Target, an XdhC and CoxI family protein from Bacteroidota: MSIYFMKEISEILKAYSKAESTGKKAALATVVKVEGSSYRQPGARMLVTEDGELTGAISGGCLEGDALRKALLAIHQKQNKLITYNTNNEDDIELGLQLGCNGIVHILFEFIDEQLSNNPIQILKQLELERKDSVL

Starting design, a 69-residue minibinder: HLKEEYEELKEEYAEFMEEYEEFADELIEELEENGGEFPNQELKQEIQQYVMQIFEYEEELEELYEALQ

The two are predicted to dock like this:
Amino acid sequence: MSIYFMKEISEILKAYSKAESTGKKAALATVVKVEGSSYRQPGARMLVTEDGELTGAISGGCLEGDALRKALLAIHQKQNKLITYNTNNEDDIELGLQLGCNGIVHILFEFIDEQLSNNPIQILKQLELERKDSVL
Amino acid sequence: HLKEEYEELKEEYAEFMEEYEEFADELIEELEENGGEFPNQELKQEIQQYVMQIFEYEEELEELYEALQ
């Protein structure tokens, strides 16, 4: 479990580096809060590049399709988006039951502005580096 | 000894998650009031720091659980 979580962050950073090297923009989706049942916990992340590639996951498959659209919107508008998915609404209940998600999930989509030293990718790189250098 | 460490870490994680949920509620409110944008750089860093701490708790708990098997 923990090996997979570290691999996910590393894969996200690698995918971003590739996108950056080819001039493609990206957004990072982060699960901020979960109410009810979900396959992913707070802290799950997914990188979305402007050409539609996904790295990581924010659910067990039920939200990734719409999340792609929201992330592309965030990239196009160069703005962050906070989206609340509620699979308990009448319209959303059938989709949630069909895909195995049932609850409320708050997802933050951050447009990655490479000119900002505090963009979410730079923050993740710094935190990963600090973790490797931590004193016991 | 390991079982005691595991149970203590689970309690510590539970207490941390109560703190995180208060933070998450506040962050969501601030983001909604600001059209999805962070009101300051502190919150932008804090969400990733909190999420990394959740990850570290999960990782350490997994390691202790595997050692108990």
């Amino acid at each position: 479990m923990s090996i997979y979580f570290m691999k996910e962050i590393s894969e996200i950073l690698k995918a971003y580096s590739k996108a950056e090297s080819t001039g493609k923009k990206a957004a990072l989706a982060t699960v901020v809060k979960v109410e009810g049942s979900s396959y992913r916990q707070p802290g799950a992340r997914m990188l979305v590049t402007e050409d539609g590639e996904l790295t990581g996951a924010i659910s067990g498959g039920c939200l990734e399709g719409d999340a792609l659209r929201k992330a592309l919107l965030a990239i196009h508008q160069k703005q962050n988006k906070l989206i609340t998915y509620n699979t308990n609404n009448e319209d959303d209940i059938e989709l949630g039951l069909q895909l195995g998600c049932n609850g409320i999930v708050h997802i933050l989509f951050e447009f990655i502005d490479e000119q900002l030293s505090n963009n979410p990718i730079q923050i993740l790189k710094q935190l990963e580096l600090e973790r490797k250098d931590s004193v016991l | 000894h390991l079982k005691e460490e595991y149970e203590e870490l689970k309690e510590e994680y539970a207490e941390f998650m109560e703190e995180y949920e208060e933070f998450a509620d506040e962050l969501i409110e601030e983001l909604e009031e600001n059209g999805g944008e962070f009101p300051n750089q502190e919150l932008k860093q804090e969400i990733q720091q909190y999420v990394m701490q959740i990850f570290e708790y999960e990782e350490e708990l997994e390691e202790l659980y595997e050692a108990l098997q």

All structures were computed, and each mutation's effect was judged by comparing predicted interfaces, so nothing here was measured.

## Step 1: F55Y+E59D

F55Y+E59D, in the binder's second helix, left predicted binding unchanged. Y55 kept the phenylalanine's contact with target F5, reached I9 and G43, and hydrogen-bonded to the backbone of G43 and A44. D59 traded contact with target S2 and a salt bridge to R131 for contacts with I3 and F5. Gains and losses may have cancelled, and the starting sequence remained the working design.

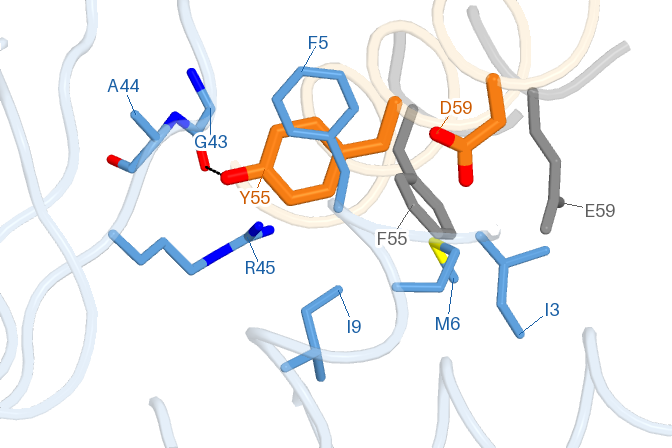
F55Y+E59D near target I3, F5, I9, G43 and A44, with old side chains gray, new ones orange and target residues blue. In every panel, a dashed line is a polar contact in that particular model; some don't hold up in repeat predictions, and the text doesn't count them.

## Step 2: Y13D+K44R

Predicted affinity was lower with Y13D+K44R, and the pair was dropped. In the first helix, Y13 had only grazed target Q41, and D13 made no lasting contact. In the second, R44 exchanged the lysine's contact with target N118 for a salt bridge to E110. Binder Q45 and I54 lost target I123 and P42, respectively, which may have outweighed the new charge pair.

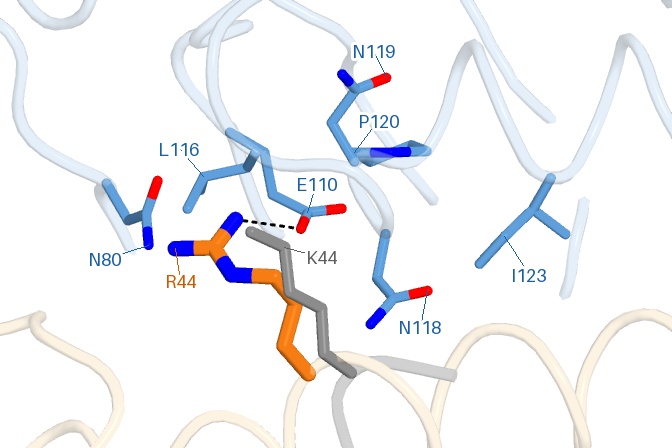
K44R with target E110, N118 and I123.

## Step 3: L31W

L31W, in the first helix, was expected to reduce affinity sharply and was rejected. The leucine had rested against L82 and L108 on the target's strands. Tryptophan kept both and added N80 and K81, but binder I28 lost target V32, and binder E37 lost its hydrogen bonds to N80. The bulky ring probably disturbed its neighbors' fit.

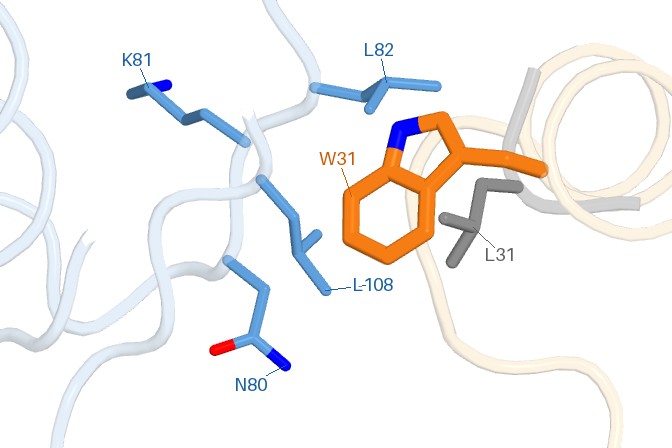
L31W among target N80, K81, L82 and L108.

## Step 4: E21N

E21N improved predicted binding and entered the working design. This first-helix glutamate had made no consistent contact, whereas asparagine lay against target K33. The binder also repositioned: A24 met K33, and the G36 backbone and K44 hydrogen-bonded to target N80 and the N118 backbone, respectively. Binder E37 loosened from N80 and F38 left target E110. The benefit may reflect the new seating as much as the asparagine's own contact.

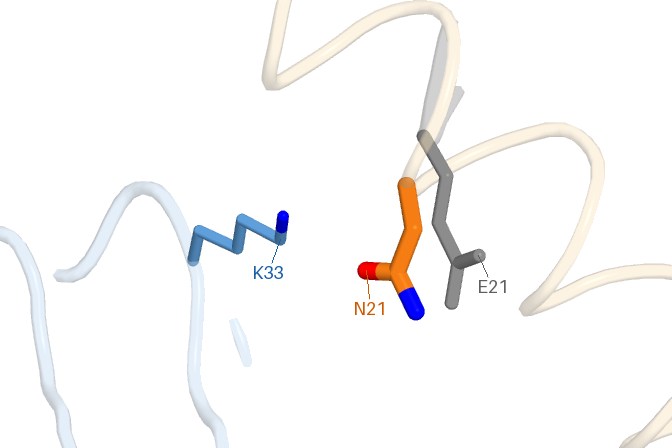
E21N beside target K33.

## Step 5: Q41M+F55Y

With Q41M+F55Y, predicted affinity was higher, and both second-helix mutations were kept. Binder Q41 had only brushed target N118, while methionine settled against N118 and the nonpolar I123. Y55 retained target F5, Q41 and G43, added Y4 and E8, and hydrogen-bonded to E8 and R40. Tyrosine plausibly suits this mixed surface by combining a ring with a polar tip. However, F55Y had been part of a neutral pair in step 1, and neither mutation could be credited alone.

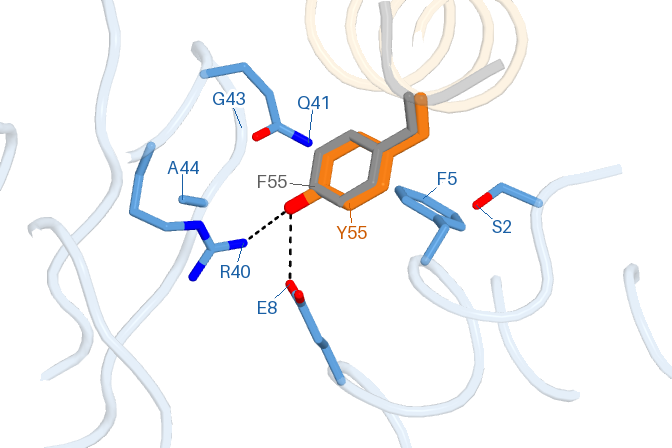
F55Y with target F5, E8, R40, Q41 and G43.

## Step 6: M52F+E58F

The model made binding less likely with M52F+E58F, so both second-helix mutations were discarded. M52 had touched target M1 and F5; phenylalanine kept F5 but swapped M1 for R131. F58 leaned more firmly on target Q41 than glutamate had. The rigid rings may have fitted these partly polar surroundings poorly, though the contacts showed no clear cause.

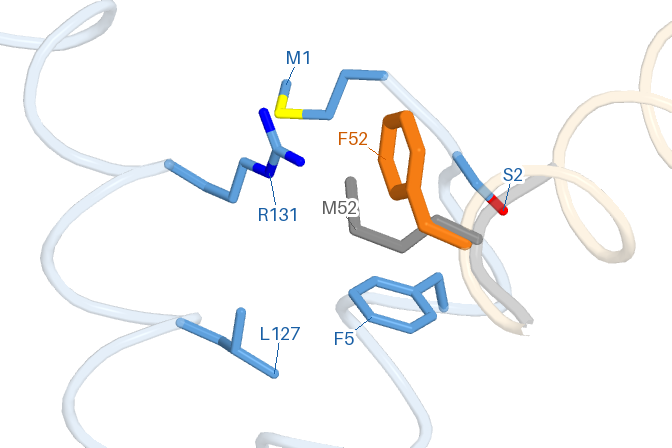
M52F near target M1, F5 and R131.

## Step 7: G36N+E56F

G36N+E56F made no appreciable difference to predicted affinity and was not adopted. In the binder's loop, N36 preserved glycine's backbone hydrogen bond to target N80 and added further contact there, including a bond to the N80 backbone. In the second helix, F56 gave up glutamate's hydrogen bonds to the backbone of target M1 and S2, scarcely reaching S2. One change may have offset the other.

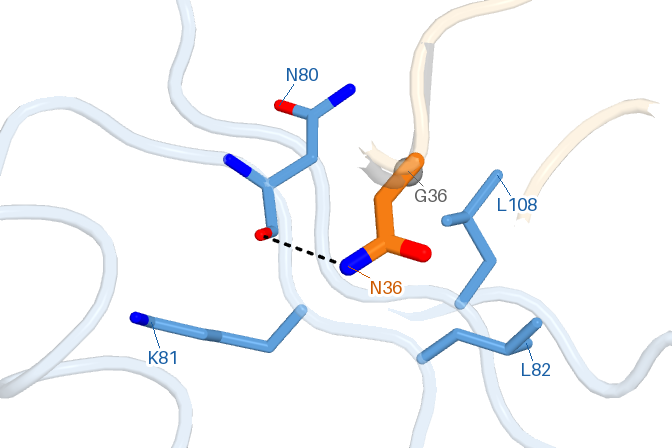
G36N beside target N80, K81 and L82.

## Step 8: Y55H+E59D

Predicted binding was reduced by Y55H+E59D, and the working design stood. Histidine touched target F5 and hydrogen-bonded to Q41, but lost tyrosine's interactions with Y4, E8, R40 and G43. D59 stayed against target S2 without glutamate's hydrogen bonds to S2 and the I3 backbone. Both replacements were shorter, suggesting that reach mattered at this end of the interface.

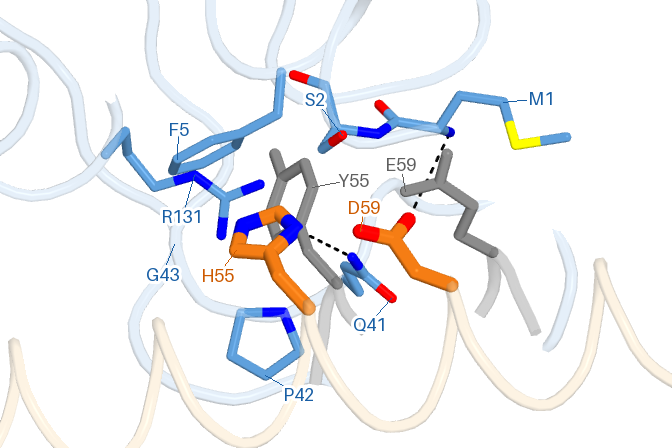
Y55H+E59D with target S2, F5, Q41 and G43.

## Step 9: E32K+Y55Q

E32K+Y55Q gave lower predicted affinity and was set aside. Despite the charge reversal, K32 in the first helix touched target L82 just as glutamate had. Q55 kept target F5 and G43 and hydrogen-bonded to R45 and the G43 backbone, but let go of Y4, E8, R40 and Q41. Losing the tyrosine seemed the likelier cause, although it was not isolated.

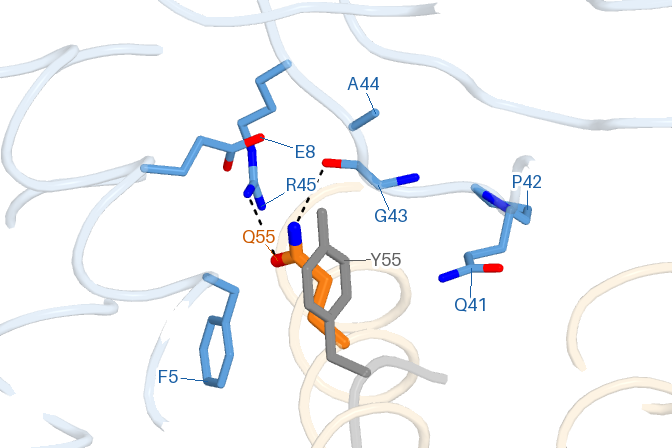
Y55Q near target F5, E8, G43 and R45.

## Step 10: L27F

L27F left the binder much less likely to bind, by the model, and was not kept. The first-helix leucine had only skimmed target V32, and phenylalanine pressed against it. Elsewhere, binder G36 lost its hydrogen bond to N80, and binder V51 and M52 lost target F5 and M1, respectively. Despite some other gains, the larger side chain may have unsettled how both helices sat.

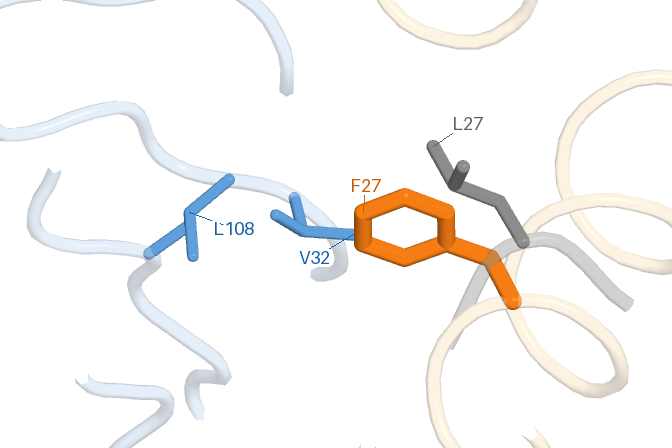
L27F with target V32 and L108.

## Step 11: L27M+E56N

For L27M+E56N, predicted affinity was far lower, and the pair was rejected. Methionine also made fuller contact with target V32. N56 kept a hydrogen bond to the target's S2 backbone but lost M1, and binder Y55 parted from target Q41. Since E56F had sacrificed more within a neutral pair, position 27 was the stronger suspect.

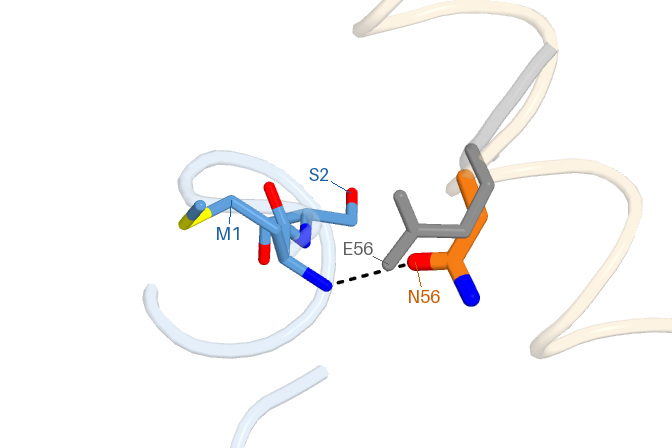
E56N beside target M1 and S2.

## Step 12: N21H+E58D

N21H+E58D greatly reduced predicted binding and was discarded. Histidine failed to maintain the asparagine's contact with target K33. D58 lay closer against target Q41 than glutamate had, but binder V51, I54 and Y55 lost target F5, P42 and Q41, respectively. Both helices thus gave up contacts, and either mutation could have been responsible.

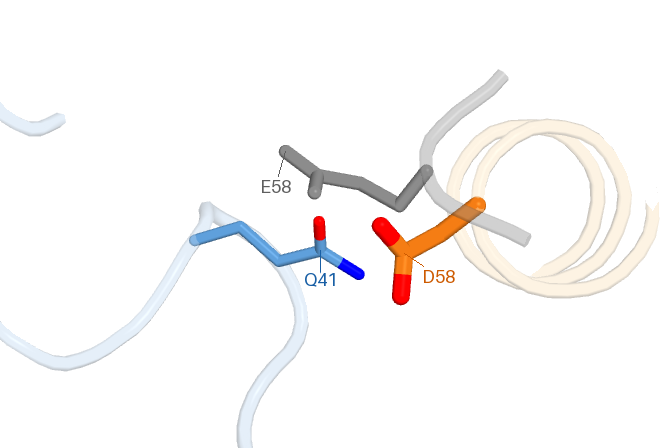
E58D next to target Q41.

## Step 13: A24E+G36Q

A24E+G36Q was expected to reduce affinity severely and was dropped. Previously, A24 in the first helix had sat against target K33, and the G36 backbone had bonded to N80. The model could not place the mutant reliably, so no new contacts could be read. Crowding at position 24 was one possibility, as position 36 had already accommodated asparagine.

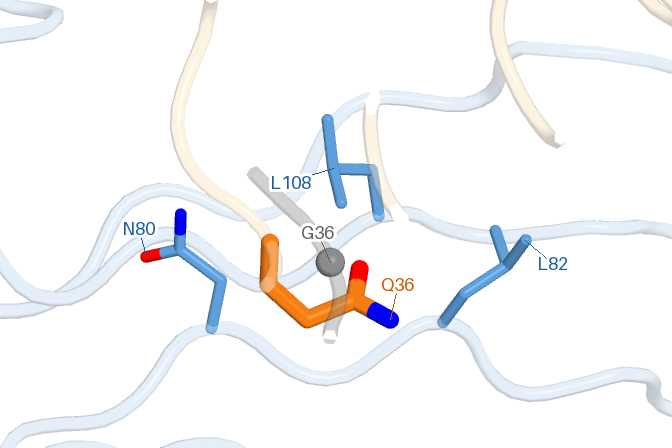
G36Q with target N80, L82 and L108.

## Step 14: A24V+L31K

Predicted affinity was much lower for A24V+L31K, which was not carried forward. Valine added target V32 to alanine's K33 contact. Lysine kept target L82 and hydrogen-bonded to T84, but abandoned L108. The binder moved, with N21 leaving K33 and I28 leaving both V32 and K33. Extra bulk at 24, or a charge on the leucine patch, could have dislodged the first helix.

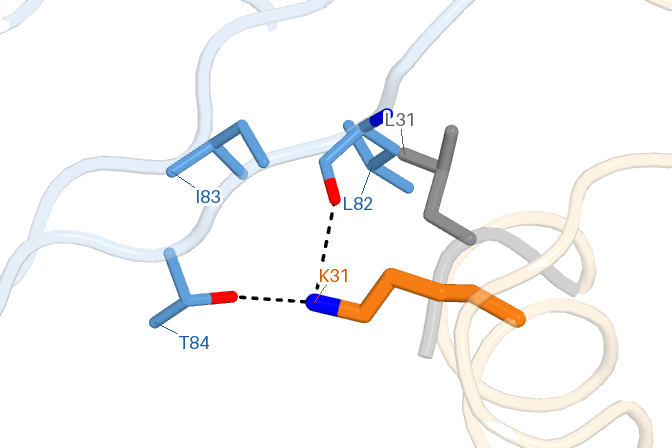
L31K near target L82, I83 and T84, with the old binder laid onto the new pose.

## Step 15: N21R+E32M

With N21R+E32M, the model rated binding far less likely, and the working design was retained. Arginine lost the asparagine's contact with target K33, and methionine had weaker contact with L82 than glutamate. Repulsion from K33 may have contributed, but glutamate and histidine had also failed to hold that contact, pointing to size or shape as well.

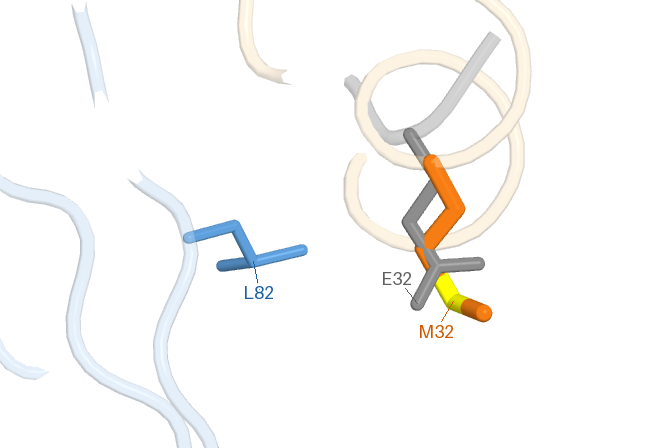
E32M beside target L82.

## Step 16: I47F+Q48L

I47F+Q48L was expected to enhance affinity, and both second-helix mutations joined the working design. I47 had lacked a consistent partner, whereas phenylalanine reached T30 on a target strand. L48 stayed against target L127 while giving up glutamine's contact with I123 and hydrogen bond to R45. Binder L27 also closed onto target V32. Better nonpolar packing probably outweighed the lost bond, though the mutations were not tested separately.

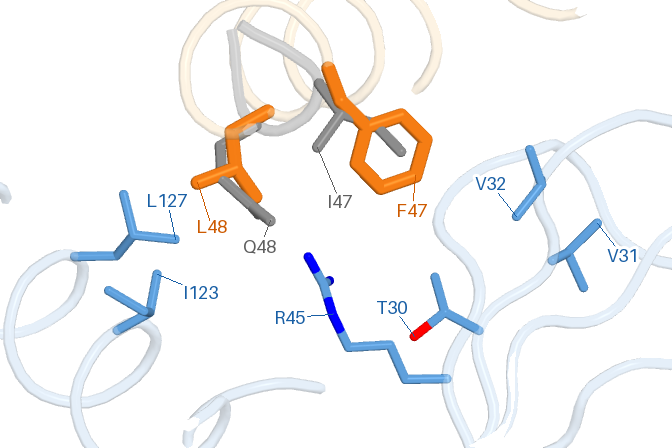
I47F+Q48L among target T30, V32, R45, I123 and L127.

## Step 17: E37R+K44L

Predicted binding was unchanged after E37R+K44L, so the pair was left out. In the loop, R37 remained at the fringe of target N80 and grazed L116. L44 kept target I123 but lost the salt bridge that K44 by then made with E110. That bridge therefore looked dispensable, at least in this combination.

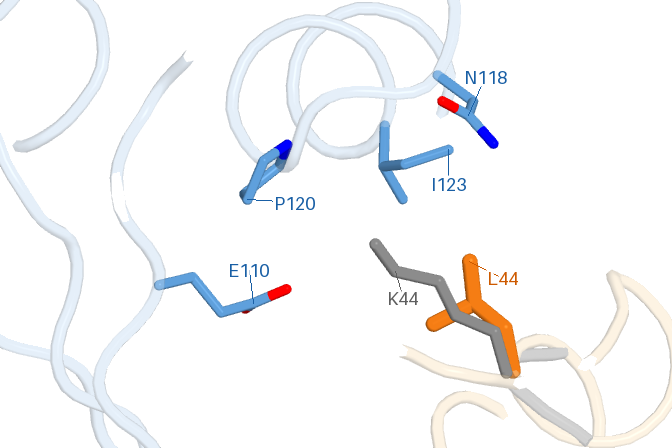
K44L near target E110 and I123.

## Step 18: M52E

M52E had essentially no effect on predicted affinity, and methionine stayed. Glutamate retained target F5 and replaced the M1 contact with a salt bridge to R131. The position apparently tolerated either a nonpolar or an acidic flexible side chain.

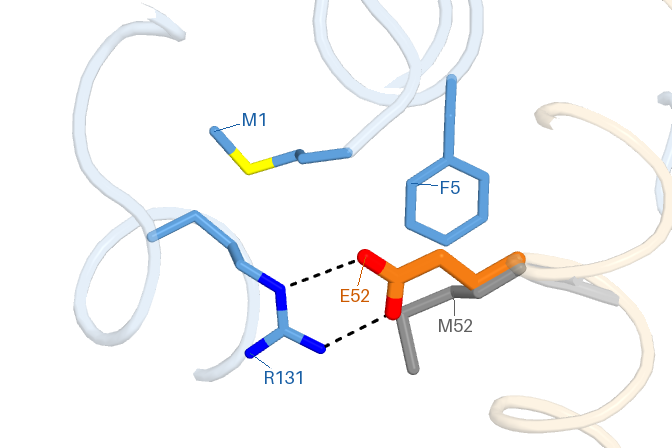
M52E with target M1, F5 and R131.

## Step 19: G35S+E37M

G35S+E37M left the binder about as likely to bind, by the model, and was not adopted. Both loop positions made only glancing contact with target N80 before and after, which probably explained their tolerance. Binder L31 lost target L82 without an evident net cost.

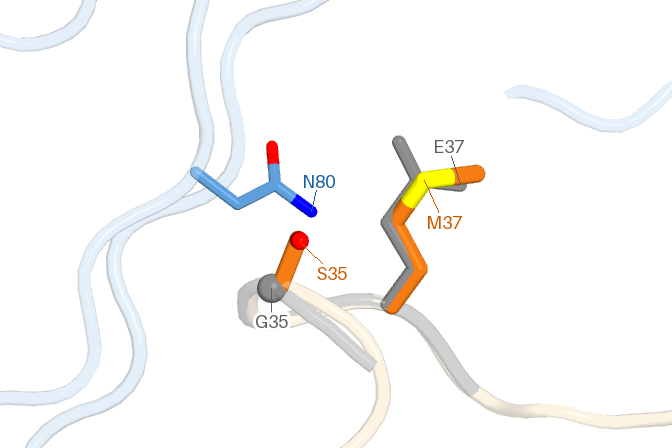
G35S+E37M beside target N80.

## What the predictions favor

The best design was the one from step 16, carrying E21N+Q41M+I47F+Q48L+F55Y. Its interface was confidently modelled, and its predicted affinity was far higher than the start's.

Final design: HLKEEYEELKEEYAEFMEEYNEFADELIEELEENGGEFPNMELKQEFLQYVMQIYEYEEELEELYEALQ

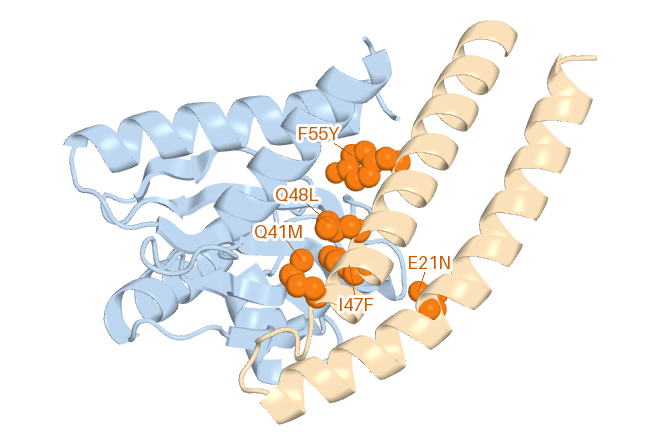
The whole final complex, target pale blue and binder pale orange, with side chains that differ from the start as orange spheres.

Along the first helix, the predictions favored a close fit of modest side chains. Binder N21, A24 and the salt-bridging D25 met target K33, while L27, I28 and L31 covered target V32, H106, L82 and L108. Binder Y20 hydrogen-bonded to the V32 backbone and touched P42. Several of these positions, including 20, 25 and 28, were never varied, so their role rested on contacts alone.

Along the second helix, the favored side chains were nonpolar: M41 on target I123, F47 on T30 and L48 on L127. Farther along, the best design used tyrosine at 55 to span target Y4, F5, E8, Q41 and G43, and glutamate at 59 to hydrogen-bond to target S2 and the I3 backbone. Binder positions 35, 37 and 52 appeared more permissive.

The clearest things to avoid were phenylalanine at 27 and tryptophan at 31, each of which alone sharply lowered predicted affinity despite adding local contact. Evidence from paired mutations also argued against larger residues at 21 and 24, methionine at 27, lysine at 31, and histidine or glutamine at 55. New salt bridges brought no predicted gain in the variants that formed them.